# A nanobody against the BC1872 family protein of Paenibacillus

The nanobody covers a patch of the BC1872 family protein from Paenibacillus where the N-terminal helices meet a loop, a strand and a later helix. This surface mixes exposed backbone with polar, charged and hydrophobic side chains. All structures here are computer models of the complex, and every binding outcome is a prediction drawn from them rather than a measurement.

Target sequence: MNRDEVIAKWNSMSPREWDAWVGETVLNMKPGYNKNLNRHGWTTGERRWSSSIPGFTKDISAAWEVLKKFKTYQITYSESGFSHSGMEYRVIVGRNQDVAYSDIETEAICLAALIAVLTQGEGITE

Starting nanobody (VHH, 114 residues): QVQLVESGGGLVQVGGSLRLSCVVSGSIFSNRAVGWYRQAPGKRREMVADIAASGNTYYAGSVKGRFTISRDNAKKTSYLQMNNVKPEDTGVYYCRLYSTRSYWGQGTQVTVSS

Modelled complex:
């Protein structure tokens, strides 16, 4: 996907859908059915299973786990907003300097991470 | 220029029903999710319900089974049907249009009396 496609998809989704997308894309969480509990849930690559996805876009502790997947990152706040976007937060991640803006810090973190991971297929490695 | 206007708030007795509306001006309503939030005095604003552009809905545990969120894309409106209201449902109710920039209404007061 390119940046504009990621943003367009983000804009059509709810926060619950954002959290699932982040968990699957950035954290390699996988949806899975637990036959012993007769329930759908999530795994995190270990043998750990959970019935709920973390609130990556709502809870700063969960958003931090997303941010920690990158070797470099920058979070910048401007009370008057950045002149290009008008939004108070700018998050930049990774060597490619993938950037997202939002008026909510946790959402900017998650969107920047999605952009970075989903646009890497343009011939650029980690 | 996106504006959101909530309406339908007021006084409602415990166990009663109330329907809130959020009218969105602007062309982007149909491809965006809408959320309803509430804020009681002295508390932080909290999510109540969301409806995606697809029509998928999500509810806070405290209102699941009692509240129903819906949308009418032709009227650029989201509704929050509040049934079996409780005193803890008292607060200012806000609608939010989801995007890379959040858009918020000014809120409508709901007061649950016993």
């Amino acid at each position: 996907m390119n940046r504009d496609e990621v943003i367009a998809k983000w804009n059509s989704m709810s926060p619950r859908e954002w959290d699932a997308w982040v968990g699957e894309t950035v954290l390699n969480m996988k949806p899975g059915y637990n036959k012993n509990l007769n329930r759908h849930g999530w795994t995190t690559g270990e043998r750990r299973w959970s019935s709920s996805i973390p609130g990556f876009t709502k809870d700063i502790s969960a958003a931090w786990e997303v941010l920690k997947k990158f070797k470099t990152y920058q979070i910048t706040y401007s009370e008057s907003g950045f002149s290009h976007s008008g939004m108070e937060y700018r998050v930049i991640v990774g060597r490619n300097q993938d950037v997202a803006y939002s008026d909510i810090e946790t959402e900017a973190i998650c969107l920047a991470a999605l952009i970075a991971v989903l646009t890497q297929g343009e011939g650029i490695t980690e | 220029q996106v504006q959101l206007v909530e309406s339908g708030g007021g006084l409602v007795q415990v166990g009663g029903s109330l329907r809130l509306s959020c009218v969105v001006s602007g062309s982007i309503f149909s491809n965006r999710a809408v959320g309803w939030y509430r804020q009681a005095p002295g508390k932080r604003r909290e999510m109540v319900a969301d409806i995606a552009a697809s029509g998928n809905t999500y509810y806070a545990g405290s209102v699941k089974g009692r509240f129903t969120i819906s949308r009418d894309n032709a009227k650029k409106t989201s509704y929050l049907q509040m049934n079996n209201v409780k005193p803890e449902d008292t607060g200012v109710y806000y609608c939010r249009l989801y995007s890379t920039r959040s858009y918020w209404g000014q809120g409508t007061q709901v007061t649950v009396s016993s």

Residues are numbered sequentially along each chain, without an antibody numbering scheme. At the outset, the binder's CDR1 and CDR2 lie along the target between Asn11 and Glu17. CDR3 reaches from the target's Trp18 across to its Met87 and Asp103, and binder Arg96 forms a salt bridge with target Glu107. Each design is compared with the parent sequence, meaning the best one found up to that point.

## CDR3 and CDR1 around target Asn11

The first substitution is Thr100→Gln in CDR3, where the threonine makes backbone hydrogen bonds with target Asn11 and Ser102. Predicted affinity increases, and this design becomes the parent sequence. Glutamine keeps those bonds, rests against the target's Ile7, Met87 and Leu111, and hydrogen-bonds to the backbone of target Tyr101. Its methylene groups probably suit the hydrophobic surroundings while carrying the amide far enough to find a polar partner.

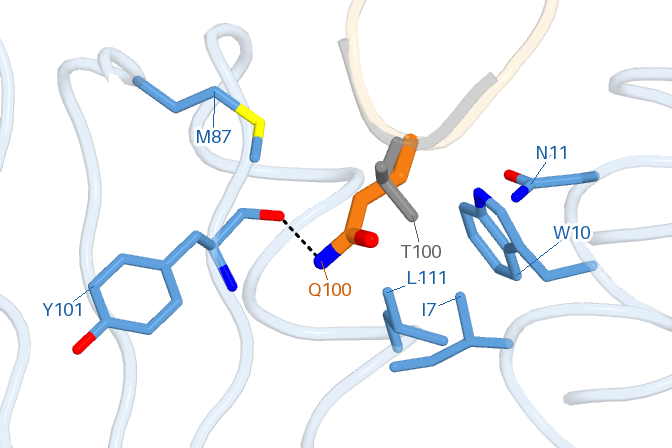
Thr100→Gln among target Ile7, Trp10, Asn11, Met87, Tyr101 and Leu111, with the old side chain gray, the new one orange and target residues blue. Throughout, dashed lines are the polar contacts of just the one model drawn; the text follows the consensus of the predictions, so the two can differ.

Asn31→Ile changes a CDR1 residue that only grazes target Asn11 and Ser12. The design ranks about level with the parent sequence, which stays. Isoleucine is just as peripheral, so its hydrophobic surface seems to have little to bury against. Elsewhere, binder Gln100 trades its backbone bond to target Asn11 for one to Asp103, and binder Ala33 loses touch with target Ser14.

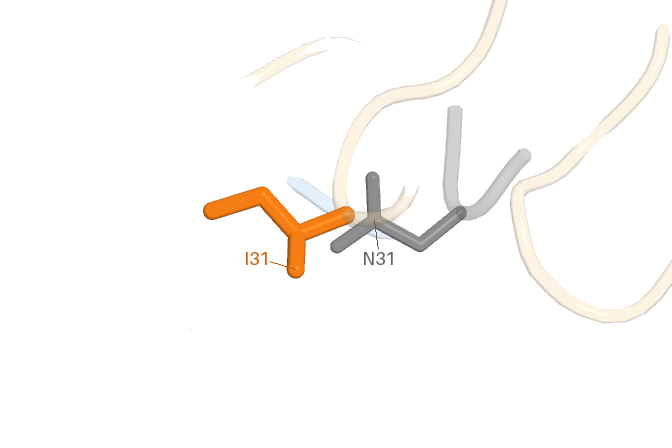
Asn31→Ile, with no target residue near enough to be drawn.

Gln100→Ser shortens the side chain that lies against target Ile7, Met87 and Leu111 and bonds to the backbone of target Tyr101. Predicted affinity falls sharply, so glutamine stays. Serine retains only the backbone hydrogen bond with target Asn11. It is polar, like glutamine, but apparently too short to reach the same partners.

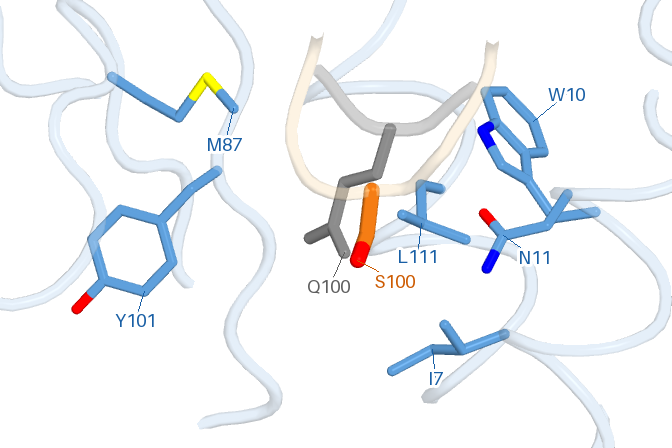
Gln100→Ser, shown with target Ile7, Asn11, Met87, Tyr101 and Leu111.

## CDR2 beside target Arg16

In the parent sequence, CDR2 residue Tyr58 leans on target Arg16. Tyr58→Gln leaves predicted affinity essentially unchanged and is not carried forward. Glutamine makes only glancing contact with the arginine, which suggests that the tyrosine contributes little in this pose.

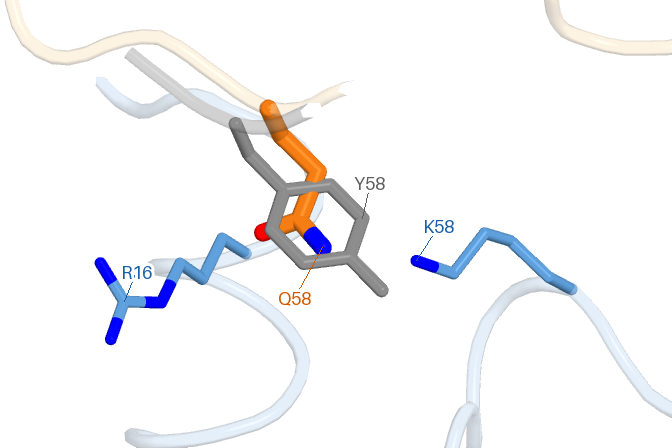
Tyr58→Gln next to target Arg16 and Lys58.

Tyr58→Val replaces the same ring, again beside target Arg16, with a small branched side chain. This substitution is expected to enhance affinity, and it enters the parent sequence. Valine sits against Arg16 as tyrosine does, so the contacts do not explain the gain. A nonpolar group can lie along the aliphatic stem of an arginine, and valine may simply fit this one well.

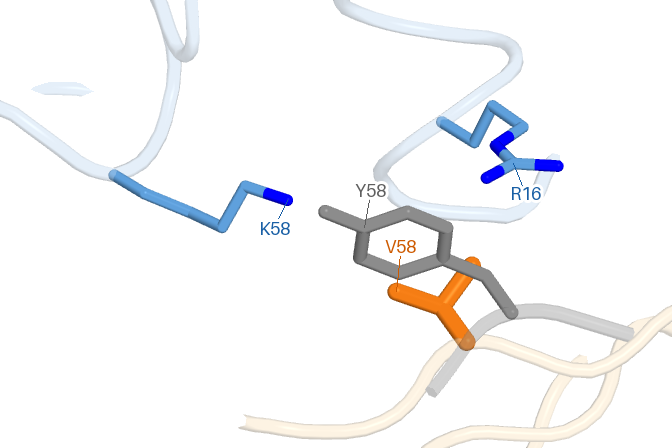
Tyr58→Val next to target Arg16 and Lys58.

## The middle of CDR3

Gln100→Thr restores the starting residue, now with Val58 present. The outgoing glutamine touches target Met87 and Leu111 and has hydrogen bonds with target Asn11, Tyr101 and Ser102. The design ranks far lower and is dropped. Its complex cannot be modeled with confidence, so no new contacts can be described, but the result agrees with the earlier signs that short side chains serve this site poorly.

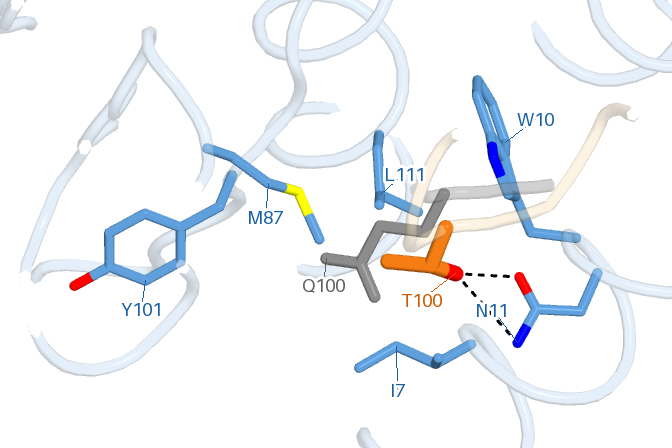
Gln100→Thr, shown with target Ile7, Asn11, Met87, Tyr101 and Leu111.

One position earlier, Ser99→Thr adds a methyl group to a serine resting against target Asn11. Predicted affinity decreases steeply, and serine remains. Threonine only brushes the target's Asn11 and Trp18. A β-branched side chain may be awkward for the loop in this particular parent sequence, although so small a contact change hardly accounts for so large a loss.

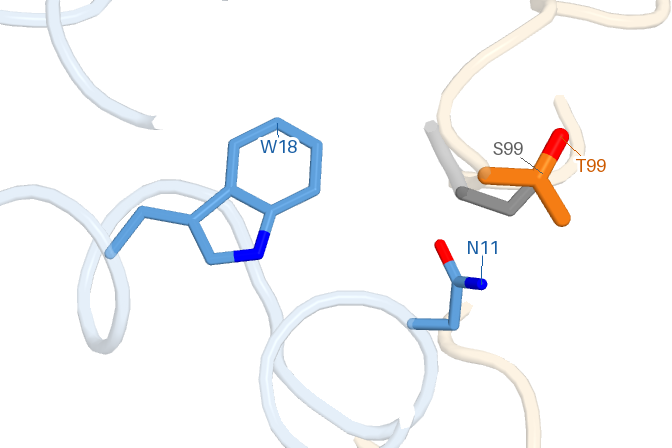
Ser99→Thr near target Asn11 and Trp18.

## CDR1 and CDR2 along the target's N-terminal region

Ile28→Thr/Val58→Phe combines two substitutions. Ile28, in CDR1, has no persistent contact with the target, while Val58 touches target Arg16. Predicted affinity rises, and both are carried forward. Thr28 also stays clear of the target, whereas Phe58 spreads over its Ser14, Arg16 and Glu17.

Neighboring contacts shift too. Binder Arg32 lets go of target Asn11, and binder Ala33 leaves target Ser14 to form a backbone-to-backbone hydrogen bond with Asn11 and touch Met13. Binder Asp50 now meets target Ser14. The broad ring is a plausible contributor, but this design cannot divide the credit between the two substitutions.

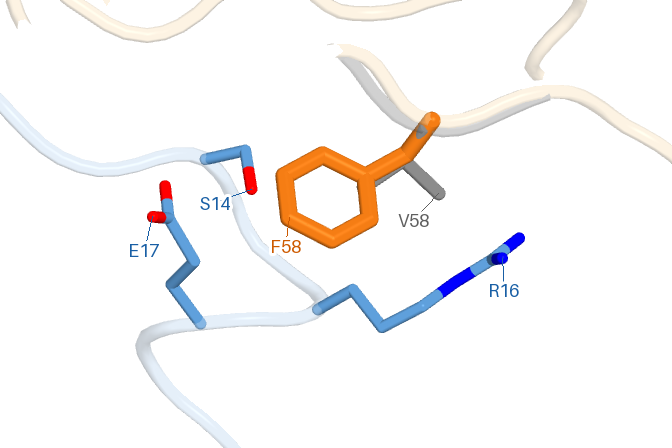
Val58→Phe with target Ser14, Arg16 and Glu17, the old binder laid onto the new pose.

Asn31→Ile returns in this new background, where the asparagine still only skims target Asn11 and Ser12. This time the design ranks lower and is set aside. Isoleucine remains at the margin, and binder Gln100 even gains hydrogen bonds to the backbone of target Tyr101 and Asp103. The contacts offer no explanation for the decline, but neither background rewards a hydrophobic residue here.

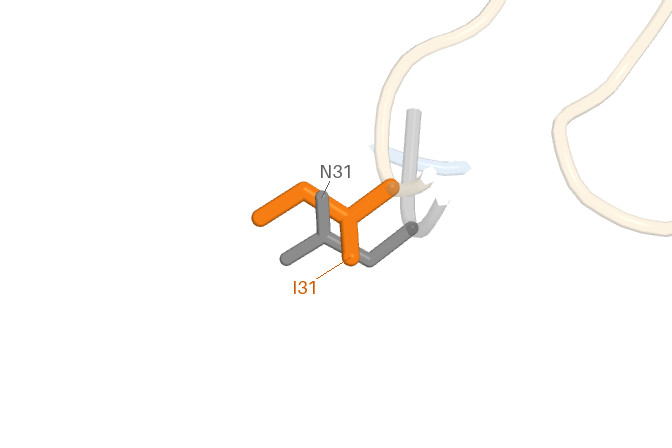
Asn31→Ile in the Thr28/Phe58 background, with no target residue close enough to show.

Asp50→Ile exchanges the CDR2 carboxylate lying against target Ser14 for a branched hydrocarbon. The substitution is predicted to be severely damaging, and aspartate is kept. The model settles on no reliable binding pose. Isoleucine may crowd the serine or remove polarity that this spot needs, though neither idea can be checked without a trustworthy structure.

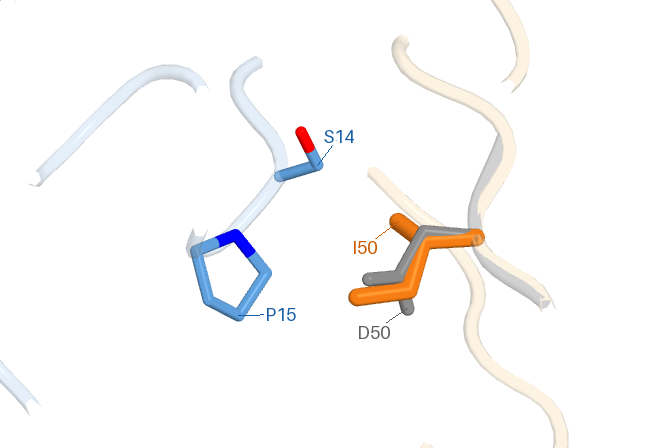
Asp50→Ile near target Ser14 and Pro15, the variant laid onto the earlier design's pose.

## CDR3 and the adjoining CDR2 contacts

Arg101→Phe alters a CDR3 residue that lies over target Gly86 and Met87 and hydrogen-bonds to the Gly86 backbone. It is predicted to be tolerated, with no clear gain, so the parent sequence is unchanged. Phenylalanine cannot make that bond, but it contacts target Met87 and Asp103. Packing by the ring may offset the lost polar interaction.

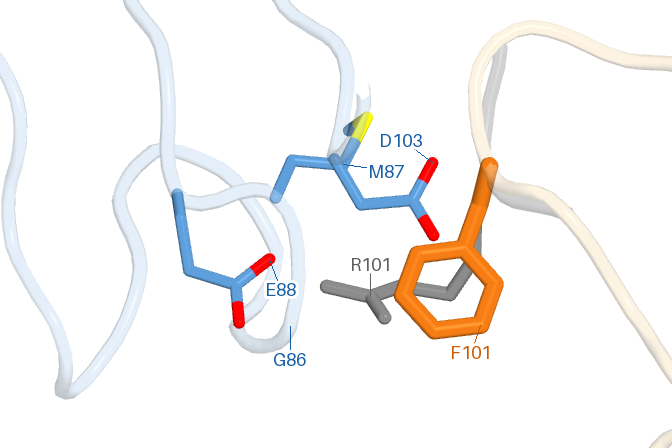
Arg101→Phe beside target Gly86, Met87, Glu88 and Asp103.

Ser99→Thr is tried again, now that the serine has only faint contact with target Trp10 and Asn11. Predicted affinity holds roughly steady, and serine stays. Threonine settles against target Asn11, while binder Gln100 gains hydrogen bonds with target Asn11 and Tyr101. The same substitution was very costly before positions 28 and 58 changed, so its effect appears to depend on how the rest of the binder sits.

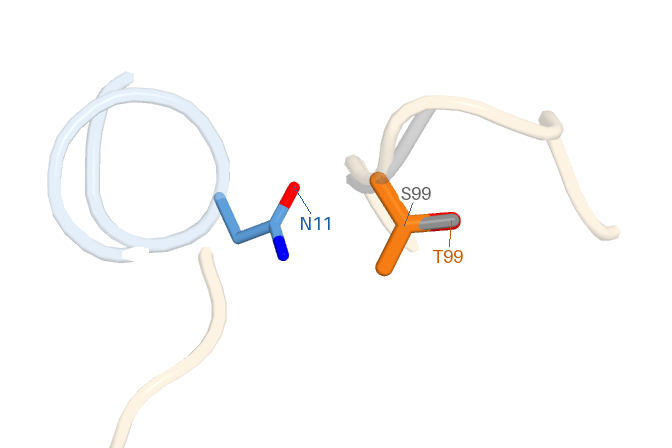
Ser99→Thr in the Thr28/Phe58 background, beside target Asn11.

Ala53→Val/Tyr98→Phe changes two loops at once. In CDR2, Ala53 touches target Ser12 and shares a backbone-to-backbone hydrogen bond with it, and in CDR3, Tyr98 lies against target Pro15 and Trp18. The pair is expected to reduce affinity greatly and is discarded.

Both new residues keep their predecessors' contacts, and binder Gln100 gains a backbone bond with target Asn11. However, binder Arg101 loses its hydrogen bond to target Gly86, and binder Ser102 loses its backbone bond with target Asp103. Added bulk at 53 or the missing hydroxyl at 98 could displace CDR3, but neither can be singled out.

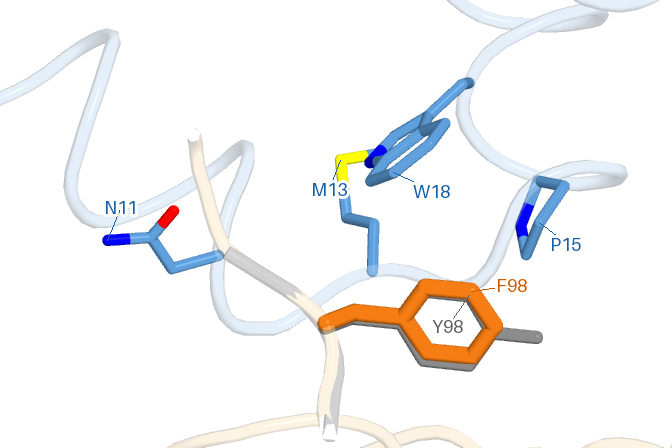
Tyr98→Phe, shown with target Asn11, Met13, Pro15 and Trp18.

Gln100→Tyr puts an aromatic ring where glutamine contacts target Ile7, Met87 and Leu111 and has a backbone bond with target Ser102. Predicted affinity falls a long way, and glutamine is retained. Tyrosine still reaches Ile7 and Met87 but loses Leu111 and the backbone bond, and the binder's own Ser102 loses its backbone bond with target Asp103. The rigid ring probably cannot settle where the slender glutamine does. Together with serine and threonine, it suggests that the site selects for shape as well as reach.

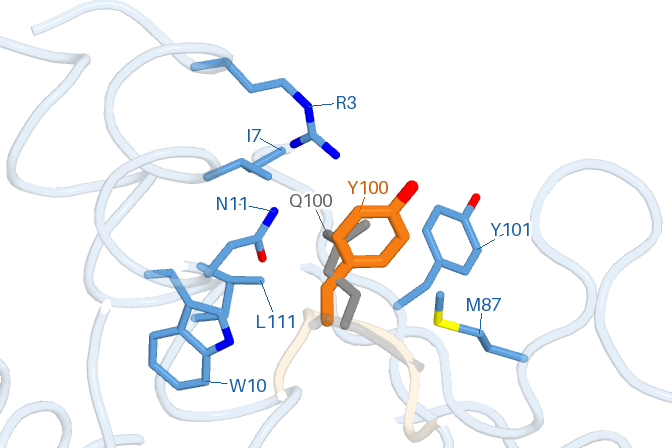
Gln100→Tyr among target Arg3, Ile7, Trp10, Asn11, Met87, Tyr101 and Leu111.

Phe58→Leu changes the CDR2 ring that covers target Ser14, Arg16 and Glu17. The design ranks much lower, leaving phenylalanine in place. Leucine touches only Arg16, although binder Gln100 picks up a backbone bond with target Asn11. In this background the ring's wider coverage seems to matter. Hydrophobicity alone is not enough, and since valine earlier outranked tyrosine, neither size nor aromaticity gives a simple rule for this position.

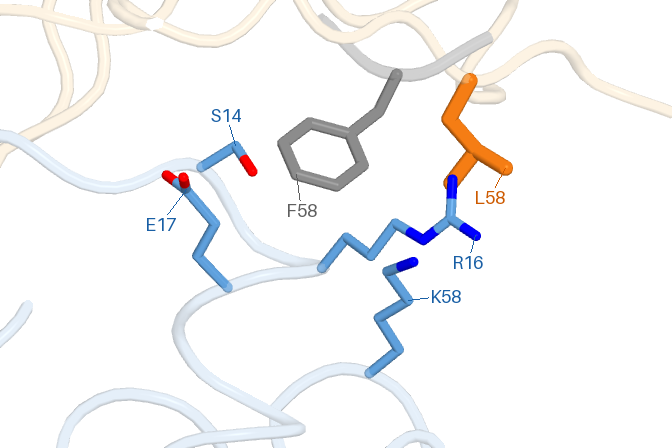
Phe58→Leu, shown with target Ser14, Arg16, Glu17 and Lys58.

Tyr98→Lys swaps the CDR3 ring against target Pro15 and Trp18 for a flexible, charged chain. A large decrease in affinity is predicted, and tyrosine stays. Lysine reaches the same residues, so the identity of the partners does not explain the loss. It likely covers the proline and tryptophan rings less well, while bringing a charge into a largely nonpolar spot.

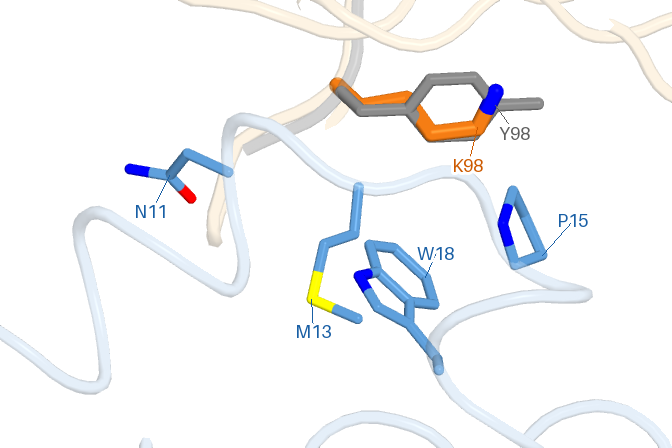
Tyr98→Lys near target Asn11, Met13, Pro15 and Trp18.

Ser99→Gly removes a side chain that only lightly touches target Trp10 and Asn11. The substitution is predicted to be advantageous and is adopted. Glycine lies loosely near the target's Trp10, Asn11, Trp18 and Glu107, and binder Gln100 regains its hydrogen bonds with target Asn11 and Tyr101. Threonine restores those same bonds without improving the ranking, so they cannot be the whole reason. Glycine's small size and backbone freedom may let CDR3 settle with less strain.

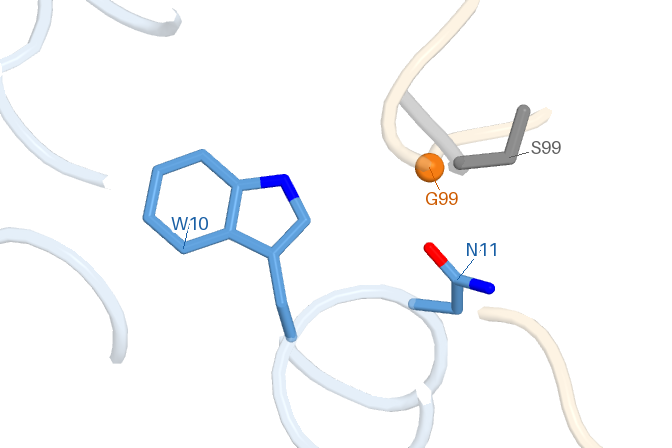
Ser99→Gly beside target Trp10 and Asn11.

## The complete interface

The best design overall carries Ile28→Thr/Tyr58→Phe/Ser99→Gly/Thr100→Gln. It ranks far higher than the starting nanobody, and its interface is modeled with confidence.

Final sequence: QVQLVESGGGLVQVGGSLRLSCVVSGSTFSNRAVGWYRQAPGKRREMVADIAASGNTFYAGSVKGRFTISRDNAKKTSYLQMNNVKPEDTGVYYCRLYGQRSYWGQGTQVTVSS

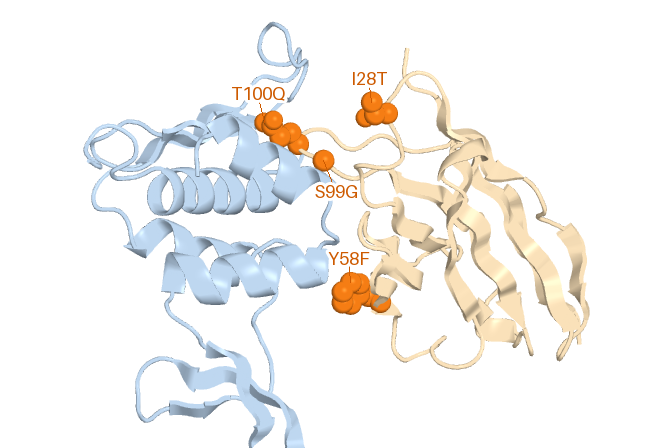
The whole final complex, with the target pale blue, the binder pale orange and the side chains that differ from the start as orange spheres.

## What the target wants from a binder

The predictions favor a long, slender side chain with a polar tip at binder position 100, where glutamine lies against target Ile7, Met87 and Leu111 and bonds to the backbone of target Tyr101. They prefer glycine just before it at 99, and tyrosine at 98 against target Pro15 and Trp18. Position 101 accepts either arginine or phenylalanine over target Met87. In CDR2, the favored design has phenylalanine at 58 across target Ser14, Arg16 and Glu17, and keeps aspartate at 50 beside target Ser14.

Polar contacts complete the modeled interface, though their individual worth is untested. Binder Ala33 and Ala53 pair their backbones with target Asn11 and Ser12, binder Asn56 hydrogen-bonds to target Glu17, and binder Ser102 to target Asp103. Binder Arg96 keeps its salt bridge with target Glu107.

The predictions disfavor serine, threonine or tyrosine at 100, lysine at 98, isoleucine at 50, leucine at 58, and the combination of Val53 with Phe98. Isoleucine at 31 and threonine at 99 are neutral at best, and each is predicted to cost affinity in one of the backgrounds tried.